Q: What chemical problem does this site pose?

A: The target, a STAS/SEC14 domain-containing protein from Thiodiazotropha, presents acidic loops beside helices bearing exposed hydrophobic side chains. An antibody Fv must complement the charges while covering the greasy patch. Every structure and outcome here is a prediction, with no affinity measurement behind it.

Q: The target sequence is: MKYEESVDDSRGIIFVKTTGPLLRDELGPAAAATRAKAKELNYVLLFDFSESDNYLSLVDAVNWFKDYYDPVDTSLKHIRSAHLVGEQTEDFFQFVETAWLNRGGYVKVFRDEQSALEWLLGKP

The starting Fv is: VH: QVQLVQSGGEVKKPGASVKVSCKASGYTSTVPQISWVRQAPGQGLEWMGWINLRRGATNYEQKFQGRVTMTTDTSTGTAYMELRSLTSDDTAVYYCARLRLPVKPRTPSYETDVWGQGTTVTVSS VL: DIQLTQSPDSLAVSLGERATINCKSSQSLYIEDFDESFLAWYQQKPGQPPKLLIYWASTRASGVPDRFSGSGSGTDFTLTISSLQAEDVAVYYCQQHIPYPVTFGGGTKVDIK

The two are predicted to dock like this:
Amino acid sequence: MKYEESVDDSRGIIFVKTTGPLLRDELGPAAAATRAKAKELNYVLLFDFSESDNYLSLVDAVNWFKDYYDPVDTSLKHIRSAHLVGEQTEDFFQFVETAWLNRGGYVKVFRDEQSALEWLLGKP
Amino acid sequence: QVQLVQSGGEVKKPGASVKVSCKASGYTSTVPQISWVRQAPGQGLEWMGWINLRRGATNYEQKFQGRVTMTTDTSTGTAYMELRSLTSDDTAVYYCARLRLPVKPRTPSYETDVWGQGTTVTVSS
Amino acid sequence: DIQLTQSPDSLAVSLGERATINCKSSQSLYIEDFDESFLAWYQQKPGQPPKLLIYWASTRASGVPDRFSGSGSGTDFTLTISSLQAEDVAVYYCQQHIPYPVTFGGGTKVDIK
Repeated sequence: MKYEESVDDSRGIIFVKTTGPLLRDELGPAAAATRAKAKELNYVLLFDFSESDNYLSLVDAVNWFKDYYDPVDTSLKHIRSAHLVGEQTEDFFQFVETAWLNRGGYVKVFRDEQSALEWLLGKP
Repeated sequence: QVQLVQSGGEVKKPGASVKVSCKASGYTSTVPQISWVRQAPGQGLEWMGWINLRRGATNYEQKFQGRVTMTTDTSTGTAYMELRSLTSDDTAVYYCARLRLPVKPRTPSYETDVWGQGTTVTVSS
Repeated sequence: DIQLTQSPDSLAVSLGERATINCKSSQSLYIEDFDESFLAWYQQKPGQPPKLLIYWASTRASGVPDRFSGSGSGTDFTLTISSLQAEDVAVYYCQQHIPYPVTFGGGTKVDIK
């Protein structure tokens, strides 16, 4: 797995792009670290998984929340995150979206980058 | 509508290999991944692994690691499964399938599986 | 790996009567986030590939008759055919796709008595 992170301070966005296989022991810790960074900076996140292949199971997603999500500390709920997906990654990240929504989190799946950016940065 | 059409049956001797093809047609954008599942005579279903049709990434079940190679020809939308070092225990019908994903689908086309017709492989001396 | 154990191995049921098939999982298939158990049921008629009947323990796939119903949660699941028809003669498999490898039950053959 290739995990490329960049920060756009002018818009307050952390971008992540992955390529290759999404594996539990690589993606889990990396995503947790990026979310912690977004919390510290009060930035929004765009994760681009559209060029990756999903090897993660639903159990891996459940265990990620067990390992990295504290239901008492609500700060992660407020980090608005867009997950950009392709056909190989869409169904897994739709499950992740549902898991976040059930926790009151602000996570949404997108098929195109412009829609993700508009949602991340848009206001009524 | 998507269809999966497999190559014809084969008879092999122990120690040989077999390569089965699976061609996707129709709305092939709904077939990002093909699983291979086999069924020995009078037995249940056994998942062998999957291959991603666009990228060629594979995930093999542990018992087939080292004996199976799955490949793809993206220009024709065809997946291949090669099983090496055949024994009589490998006599089975081999299916390719787009299995329903374990999550609730947002697209109706993913509500059901799509299965090939099966390819009978007979391994006999 | 998750093992799925079906019972009975076979059963014979008169036309119009109820058929009941059980599946036990070696590990829980319940996911609290969804309040759902992720168990599927397949029907396989002679000479045909398997066909999905039920997913998430109790949800019928598109086009599946109302006489097929699934129930259960966690580790214990049941497929019920409320009024057996001649076309329901088949082998039935439970299946899970939560962790890899994908696994199936051993199958239950349903015949007309």

How are residues labelled?

A: H: marks the binder's heavy chain and L: its light chain; target residues have no prefix. Numbering is sequential along each chain. Each design is compared with the reference, the best so far.

Q: What does L:Phe38Gln do?

A: It ranks worse. The CDR-L1 ring rests against the helical Leu58, and the variant has no reliable binding pose. A polar amide is probably a poor cover for leucine.

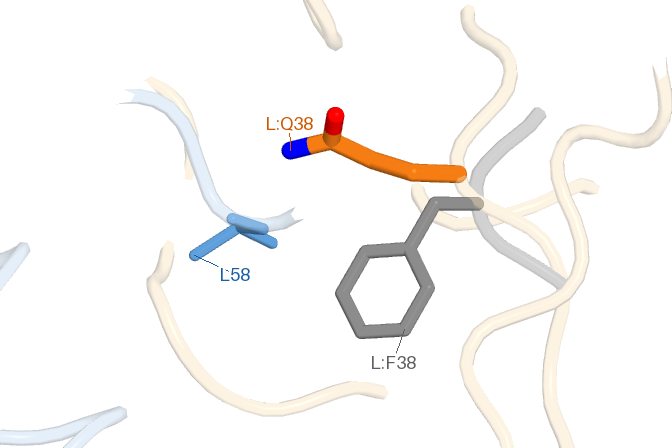
L:Phe38Gln beside Leu58, with the old side chain gray, the new one orange and target residues blue. Each close-up shows one of several predicted models, with close polar atoms joined by dashes; the text goes by what most predictions agree on, which may be fewer bonds.

Q: How about H:Arg55Lys with L:Tyr100Val?

A: The pair is predicted to be harmful. In CDR-H2, H:Arg55 forms a salt bridge with Asp53 and a hydrogen bond to the Glu51 backbone, while L:Tyr100 in CDR-L3 only grazes Tyr55. The variant's placement is uncertain, and neither mutation can be blamed individually.

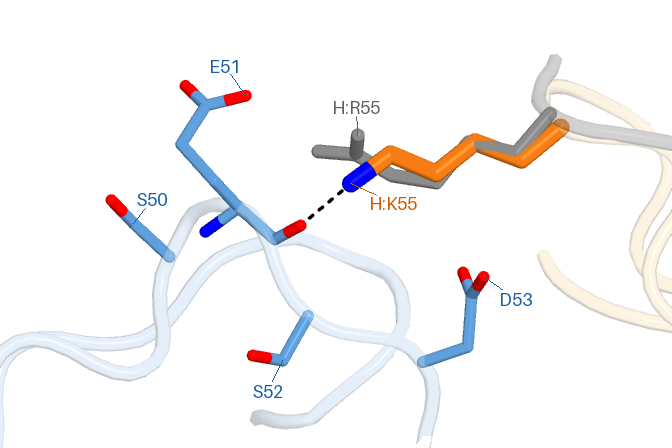
H:Arg55Lys near Ser50, Glu51, Ser52 and Asp53.

Q: And H:Arg106Tyr?

A: This design scores below the reference. The CDR-H3 arginine lies against Gln94 and pairs with Glu97. Tyrosine cannot supply that charge, which may be why no convincing pose emerges.

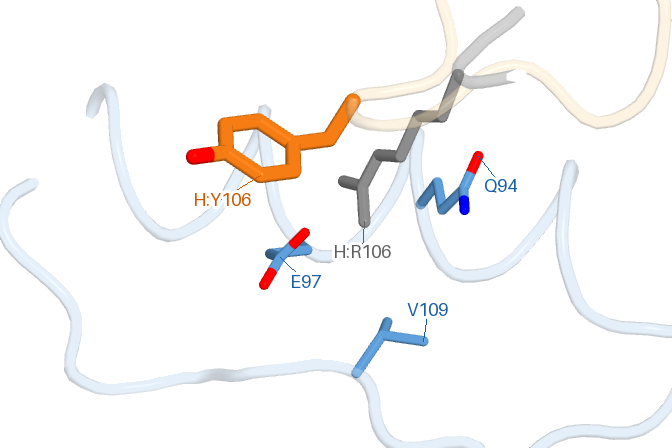
H:Arg106Tyr, overlaid on the earlier pose, near Gln94, Glu97 and Val109.

Q: What happens with H:Leu101Val?

A: It is expected to reduce affinity. This CDR-H3 leucine touches Asp91, and the shorter valine might not reach, though the new pose is too uncertain to tell.

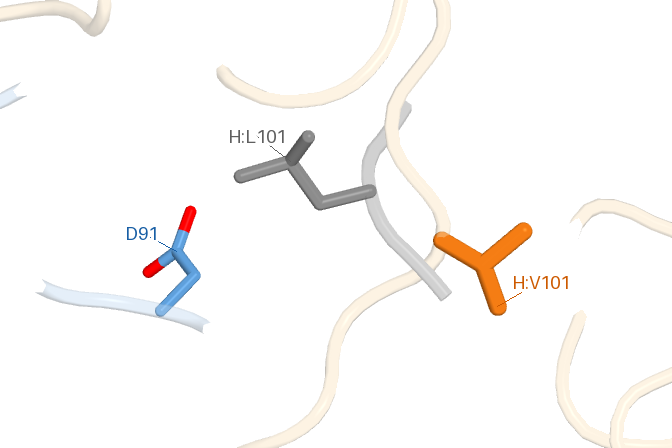
H:Leu101Val, overlaid on the earlier pose, beside Asp91.

Q: What about L:Ile31Thr?

A: The design ranks worse. Isoleucine in CDR-L1 nestles against Val62 and Phe95, and threonine yields no dependable pose. A smaller side chain carrying a hydroxyl plausibly suits that hydrophobic patch less well.

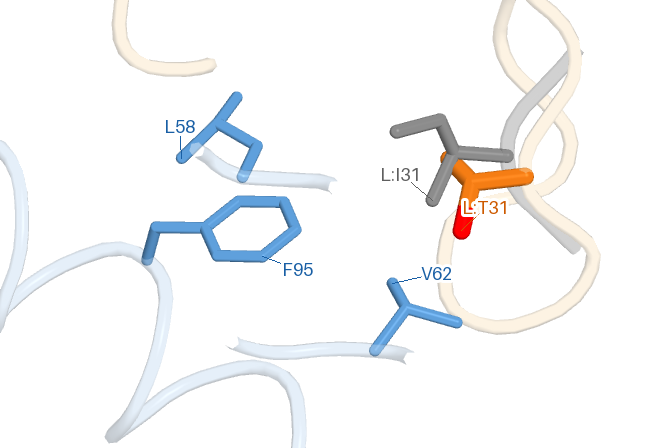
L:Ile31Thr near Leu58, Val62 and Phe95.

Q: How does H:Asn52Arg fare?

A: It is predicted to be harmful. The CDR-H2 asparagine hydrogen-bonds to Asp53 and touches Gln88. Arginine might seem a natural partner for aspartate, but the model cannot place this variant with confidence.

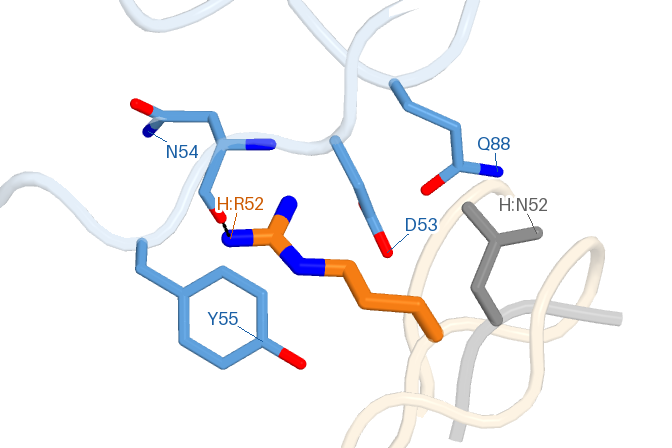
H:Asn52Arg near Asp53, Asn54, Tyr55 and Gln88.

Q: And H:Arg55Gln?

A: That scores below the reference. Glutamine can donate hydrogen bonds but cannot replace the salt bridge to Asp53, a likely cost beside an acidic loop. Its pose is unresolved.

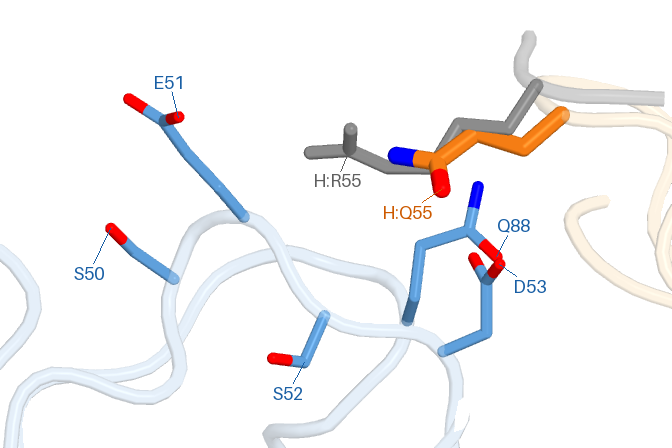
H:Arg55Gln near Ser50, Glu51, Ser52, Asp53 and Gln88.

Q: What does L:Pro99Gln do?

A: It ranks far better and becomes the reference. The CDR-L3 proline only brushes Ser57, and glutamine just brushes Ser57 and Val59. The larger change is next door, where L:Ile98 gains backbone-to-backbone hydrogen bonds with Leu58 and Val59. Removing proline's ring may let the loop settle against these residues. H:Arg100 also gains a salt bridge with Asp91, while H:Arg106 loses its bridge to Glu97.

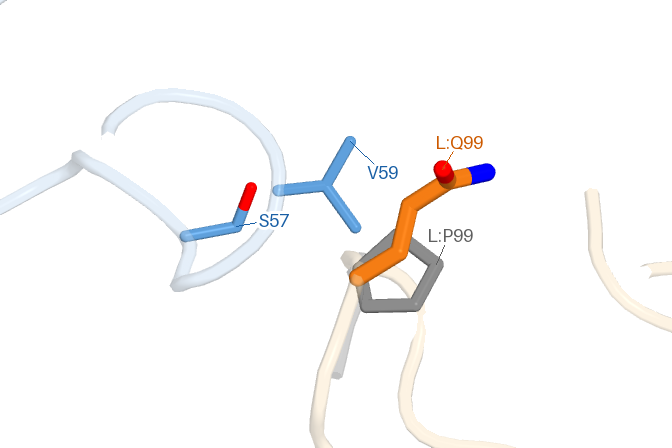
L:Pro99Gln beside Ser57 and Val59.

Q: What about H:Thr58Ala with L:Phe34Leu?

A: Together they are predicted to be helpful, and both carry forward. Alanine in CDR-H2 keeps threonine's backbone hydrogen bond to Tyr55, and leucine in CDR-L1 meets Phe95 and Thr98 as phenylalanine does. Nearby, L:Asp33 gains contact with Phe95 and a hydrogen bond to Asn102, and the L:Ile98 backbone bonds to Ser57. The smaller leucine may let its loop sit closer, but this design cannot apportion credit.

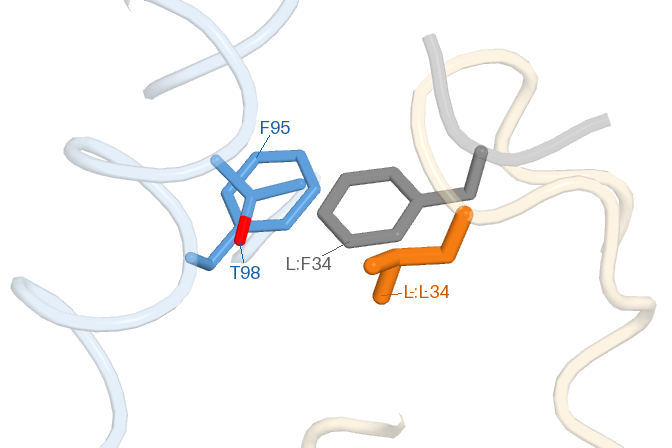
L:Phe34Leu beside Phe95 and Thr98.

Q: How does H:Asn52Arg fare with L:Tyr100Leu?

A: The combination scores below the reference. Asparagine here rests against Gln88, which arginine hardly reaches. Tyrosine skims Tyr55, Leu56 and Ser57, whereas leucine makes no lasting contact. The binder shifts, and CDR-H3 gains contacts with Asp91 and Leu58, but H:Trp50 and H:Ala58 let go of Tyr55, and H:Ala57 of Asp53. Loosening the hold on that loop probably outweighs the gains.

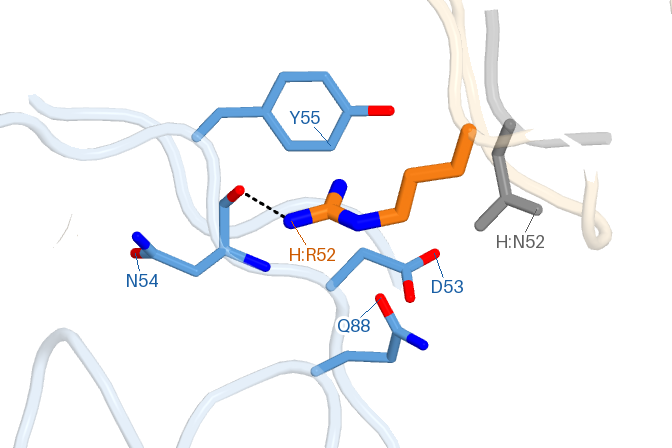
H:Asn52Arg near Asp53, Asn54, Tyr55 and Gln88, with the old binder overlaid on the new pose.

Q: And H:Arg55Ile with L:Ile98Pro?

A: This ranks far worse. Isoleucine cannot keep arginine's salt bridge to Asp53. Proline lacks an amide hydrogen and constrains the backbone exactly where L:Ile98 bonds to Ser57, Leu58 and Val59. No credible pose remains, and either mutation could be responsible.

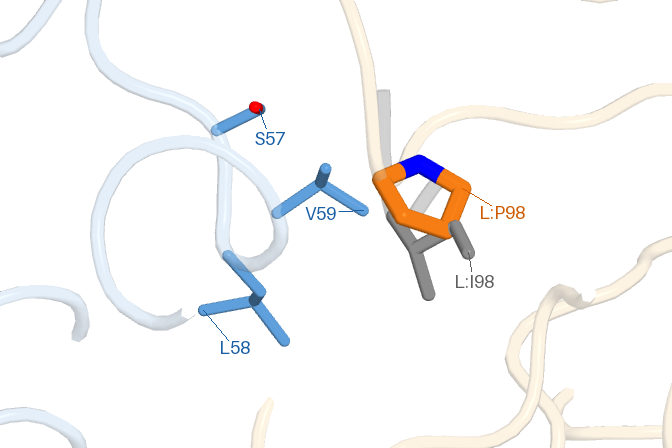
L:Ile98Pro near Ser57, Leu58 and Val59.

Q: What does H:Asn52Arg do alone on the current reference?

A: It is expected to reduce affinity. Arginine keeps asparagine's contact with Gln88 and adds a salt bridge to Asp53 and a hydrogen bond to the Ser52 backbone. These contacts do not explain the outcome. Crowding another positive charge beside H:Arg54 and H:Arg55 is one possible cost.

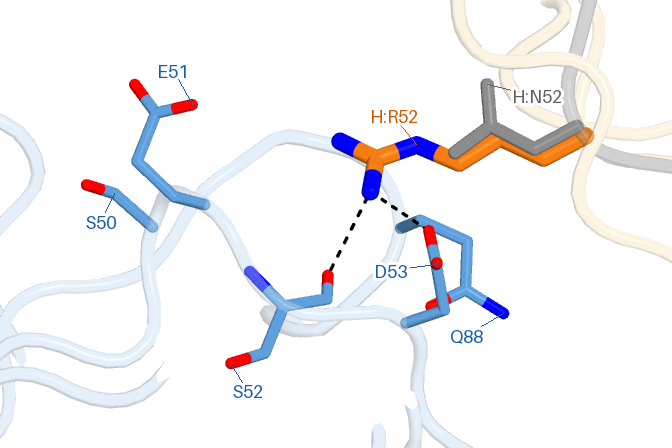
H:Asn52Arg near Ser50, Glu51, Ser52, Asp53 and Gln88.

Q: What about H:Asn52Trp?

A: It scores above the reference and replaces it. Where asparagine touches Gln88, tryptophan lies against both Gln88 and Asp53 and hydrogen-bonds to the Asn54 backbone. H:Arg54 and H:Arg55 gain salt bridges with Glu51, and H:Pro32 meets Glu87. Given arginine's results, a broad, neutral ring with a hydrogen-bond donor seems to suit this spot better than extra charge.

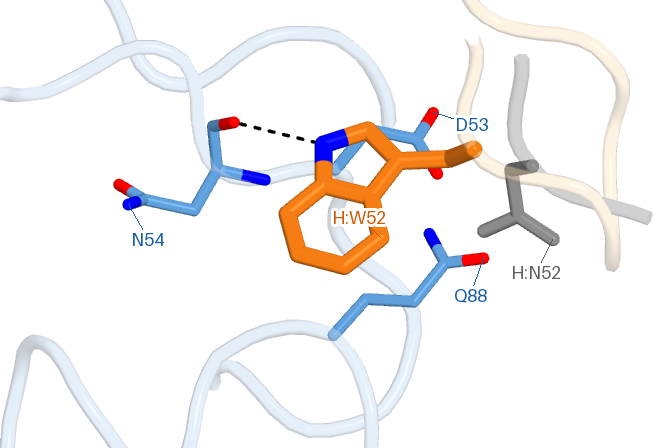
H:Asn52Trp near Asp53, Asn54 and Gln88.

Q: And the reversion H:Ala58Thr?

A: It is predicted to be harmless but no improvement, so alanine stays. Both residues bond to Tyr55 through the backbone, which probably makes the side chain secondary. Elsewhere, L:Ile31 gains contact with Leu58 and H:Tyr110 loses a hydrogen bond to Glu87. The tie hints that L:Phe34Leu drives the earlier paired gain, although the background differs.

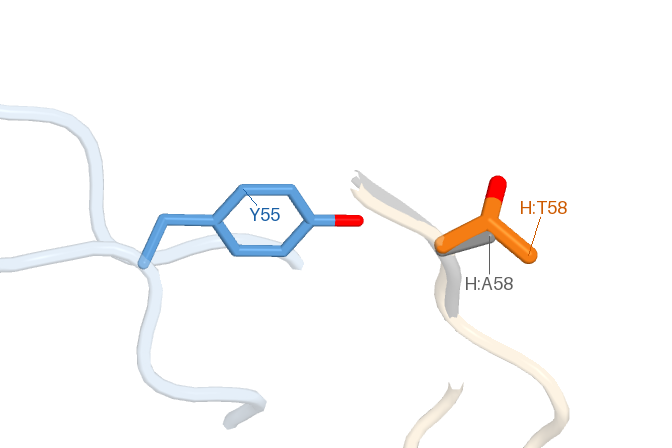
H:Ala58Thr beside Tyr55.

Q: How does H:Val103Ile fare?

A: It ranks about the same, and valine stays. Either side chain in CDR-H3 contacts Leu58, Asp91 and Phe95, so the extra carbon finds no new partner. H:Arg54 and H:Arg55 lose their bridges to Glu51, apparently at little net cost.

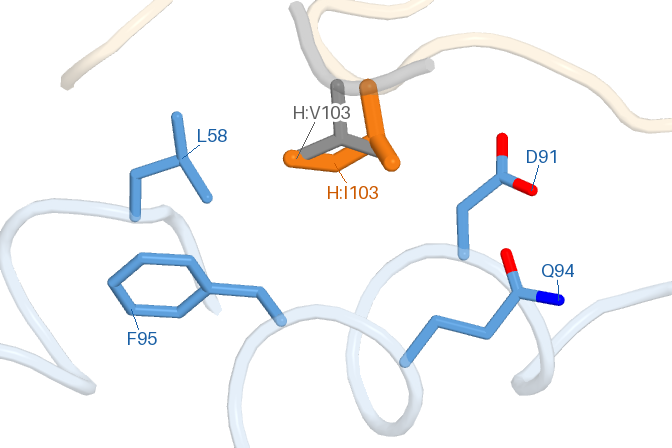
H:Val103Ile near Leu58, Asp91, Gln94 and Phe95.

Q: What does H:Arg55Lys do alone?

A: It is predicted to be harmful. Arginine bridges Glu51 and Asp53 and bonds to the Ser52 backbone. Lysine bonds to the Glu51 backbone and touches Gln88, but forms neither bridge. H:Arg54 trades Glu51 for Glu87, H:Trp52 leaves Asp53, and H:Tyr110 loses its bond to Glu87. Charge alone seems insufficient, perhaps because arginine's broad guanidinium can engage several oxygens at once.

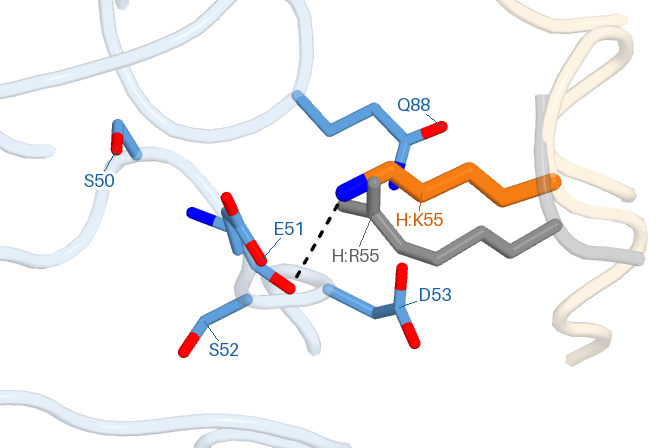
H:Arg55Lys near Ser50, Glu51, Ser52, Asp53 and Gln88.

Q: Which design is best overall?

A: The one carrying H:Asn52Trp, H:Thr58Ala, L:Phe34Leu and L:Pro99Gln. It ranks far better than the start, with a confidently predicted interface. Its sequence is: VH: QVQLVQSGGEVKKPGASVKVSCKASGYTSTVPQISWVRQAPGQGLEWMGWIWLRRGAANYEQKFQGRVTMTTDTSTGTAYMELRSLTSDDTAVYYCARLRLPVKPRTPSYETDVWGQGTTVTVSS VL: DIQLTQSPDSLAVSLGERATINCKSSQSLYIEDLDESFLAWYQQKPGQPPKLLIYWASTRASGVPDRFSGSGSGTDFTLTISSLQAEDVAVYYCQQHIQYPVTFGGGTKVDIK

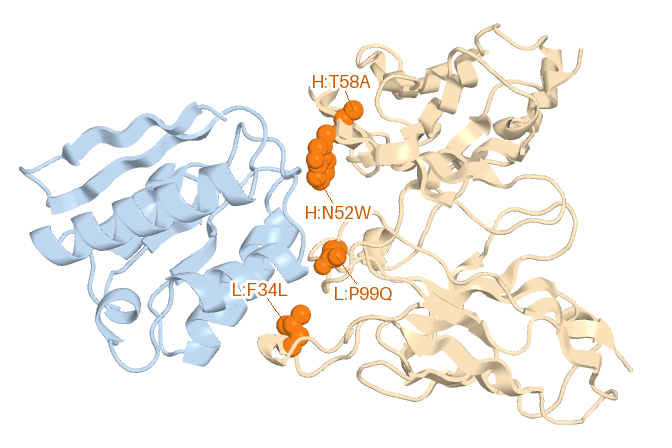
The final complex, with the target pale blue, the binder pale orange and side chains that differ from the start as orange spheres.

Q: What does this target want from a binder?

A: At the acidic loop, the predictions favor arginine at H:55 for Glu51 and Asp53, tryptophan at H:52, and a hold on Tyr55 through H:Trp50 and the H:58 backbone. Over Leu58, Val62 and Phe95, they favor hydrophobic side chains: L:Ile31, L:Leu34, L:Phe38 and valine or isoleucine at H:103. They also favor keeping H:Leu101 and H:Arg106 by the helix bearing Asp91 and Gln94. The largest gain comes with glutamine at L:99, which appears to let the L:Ile98 backbone bond to Leu58 and Val59.

The predictions argue against polar residues at L:31 and L:38, arginine at H:52, replacing H:Arg55 even with lysine, and proline at L:99 and probably L:98.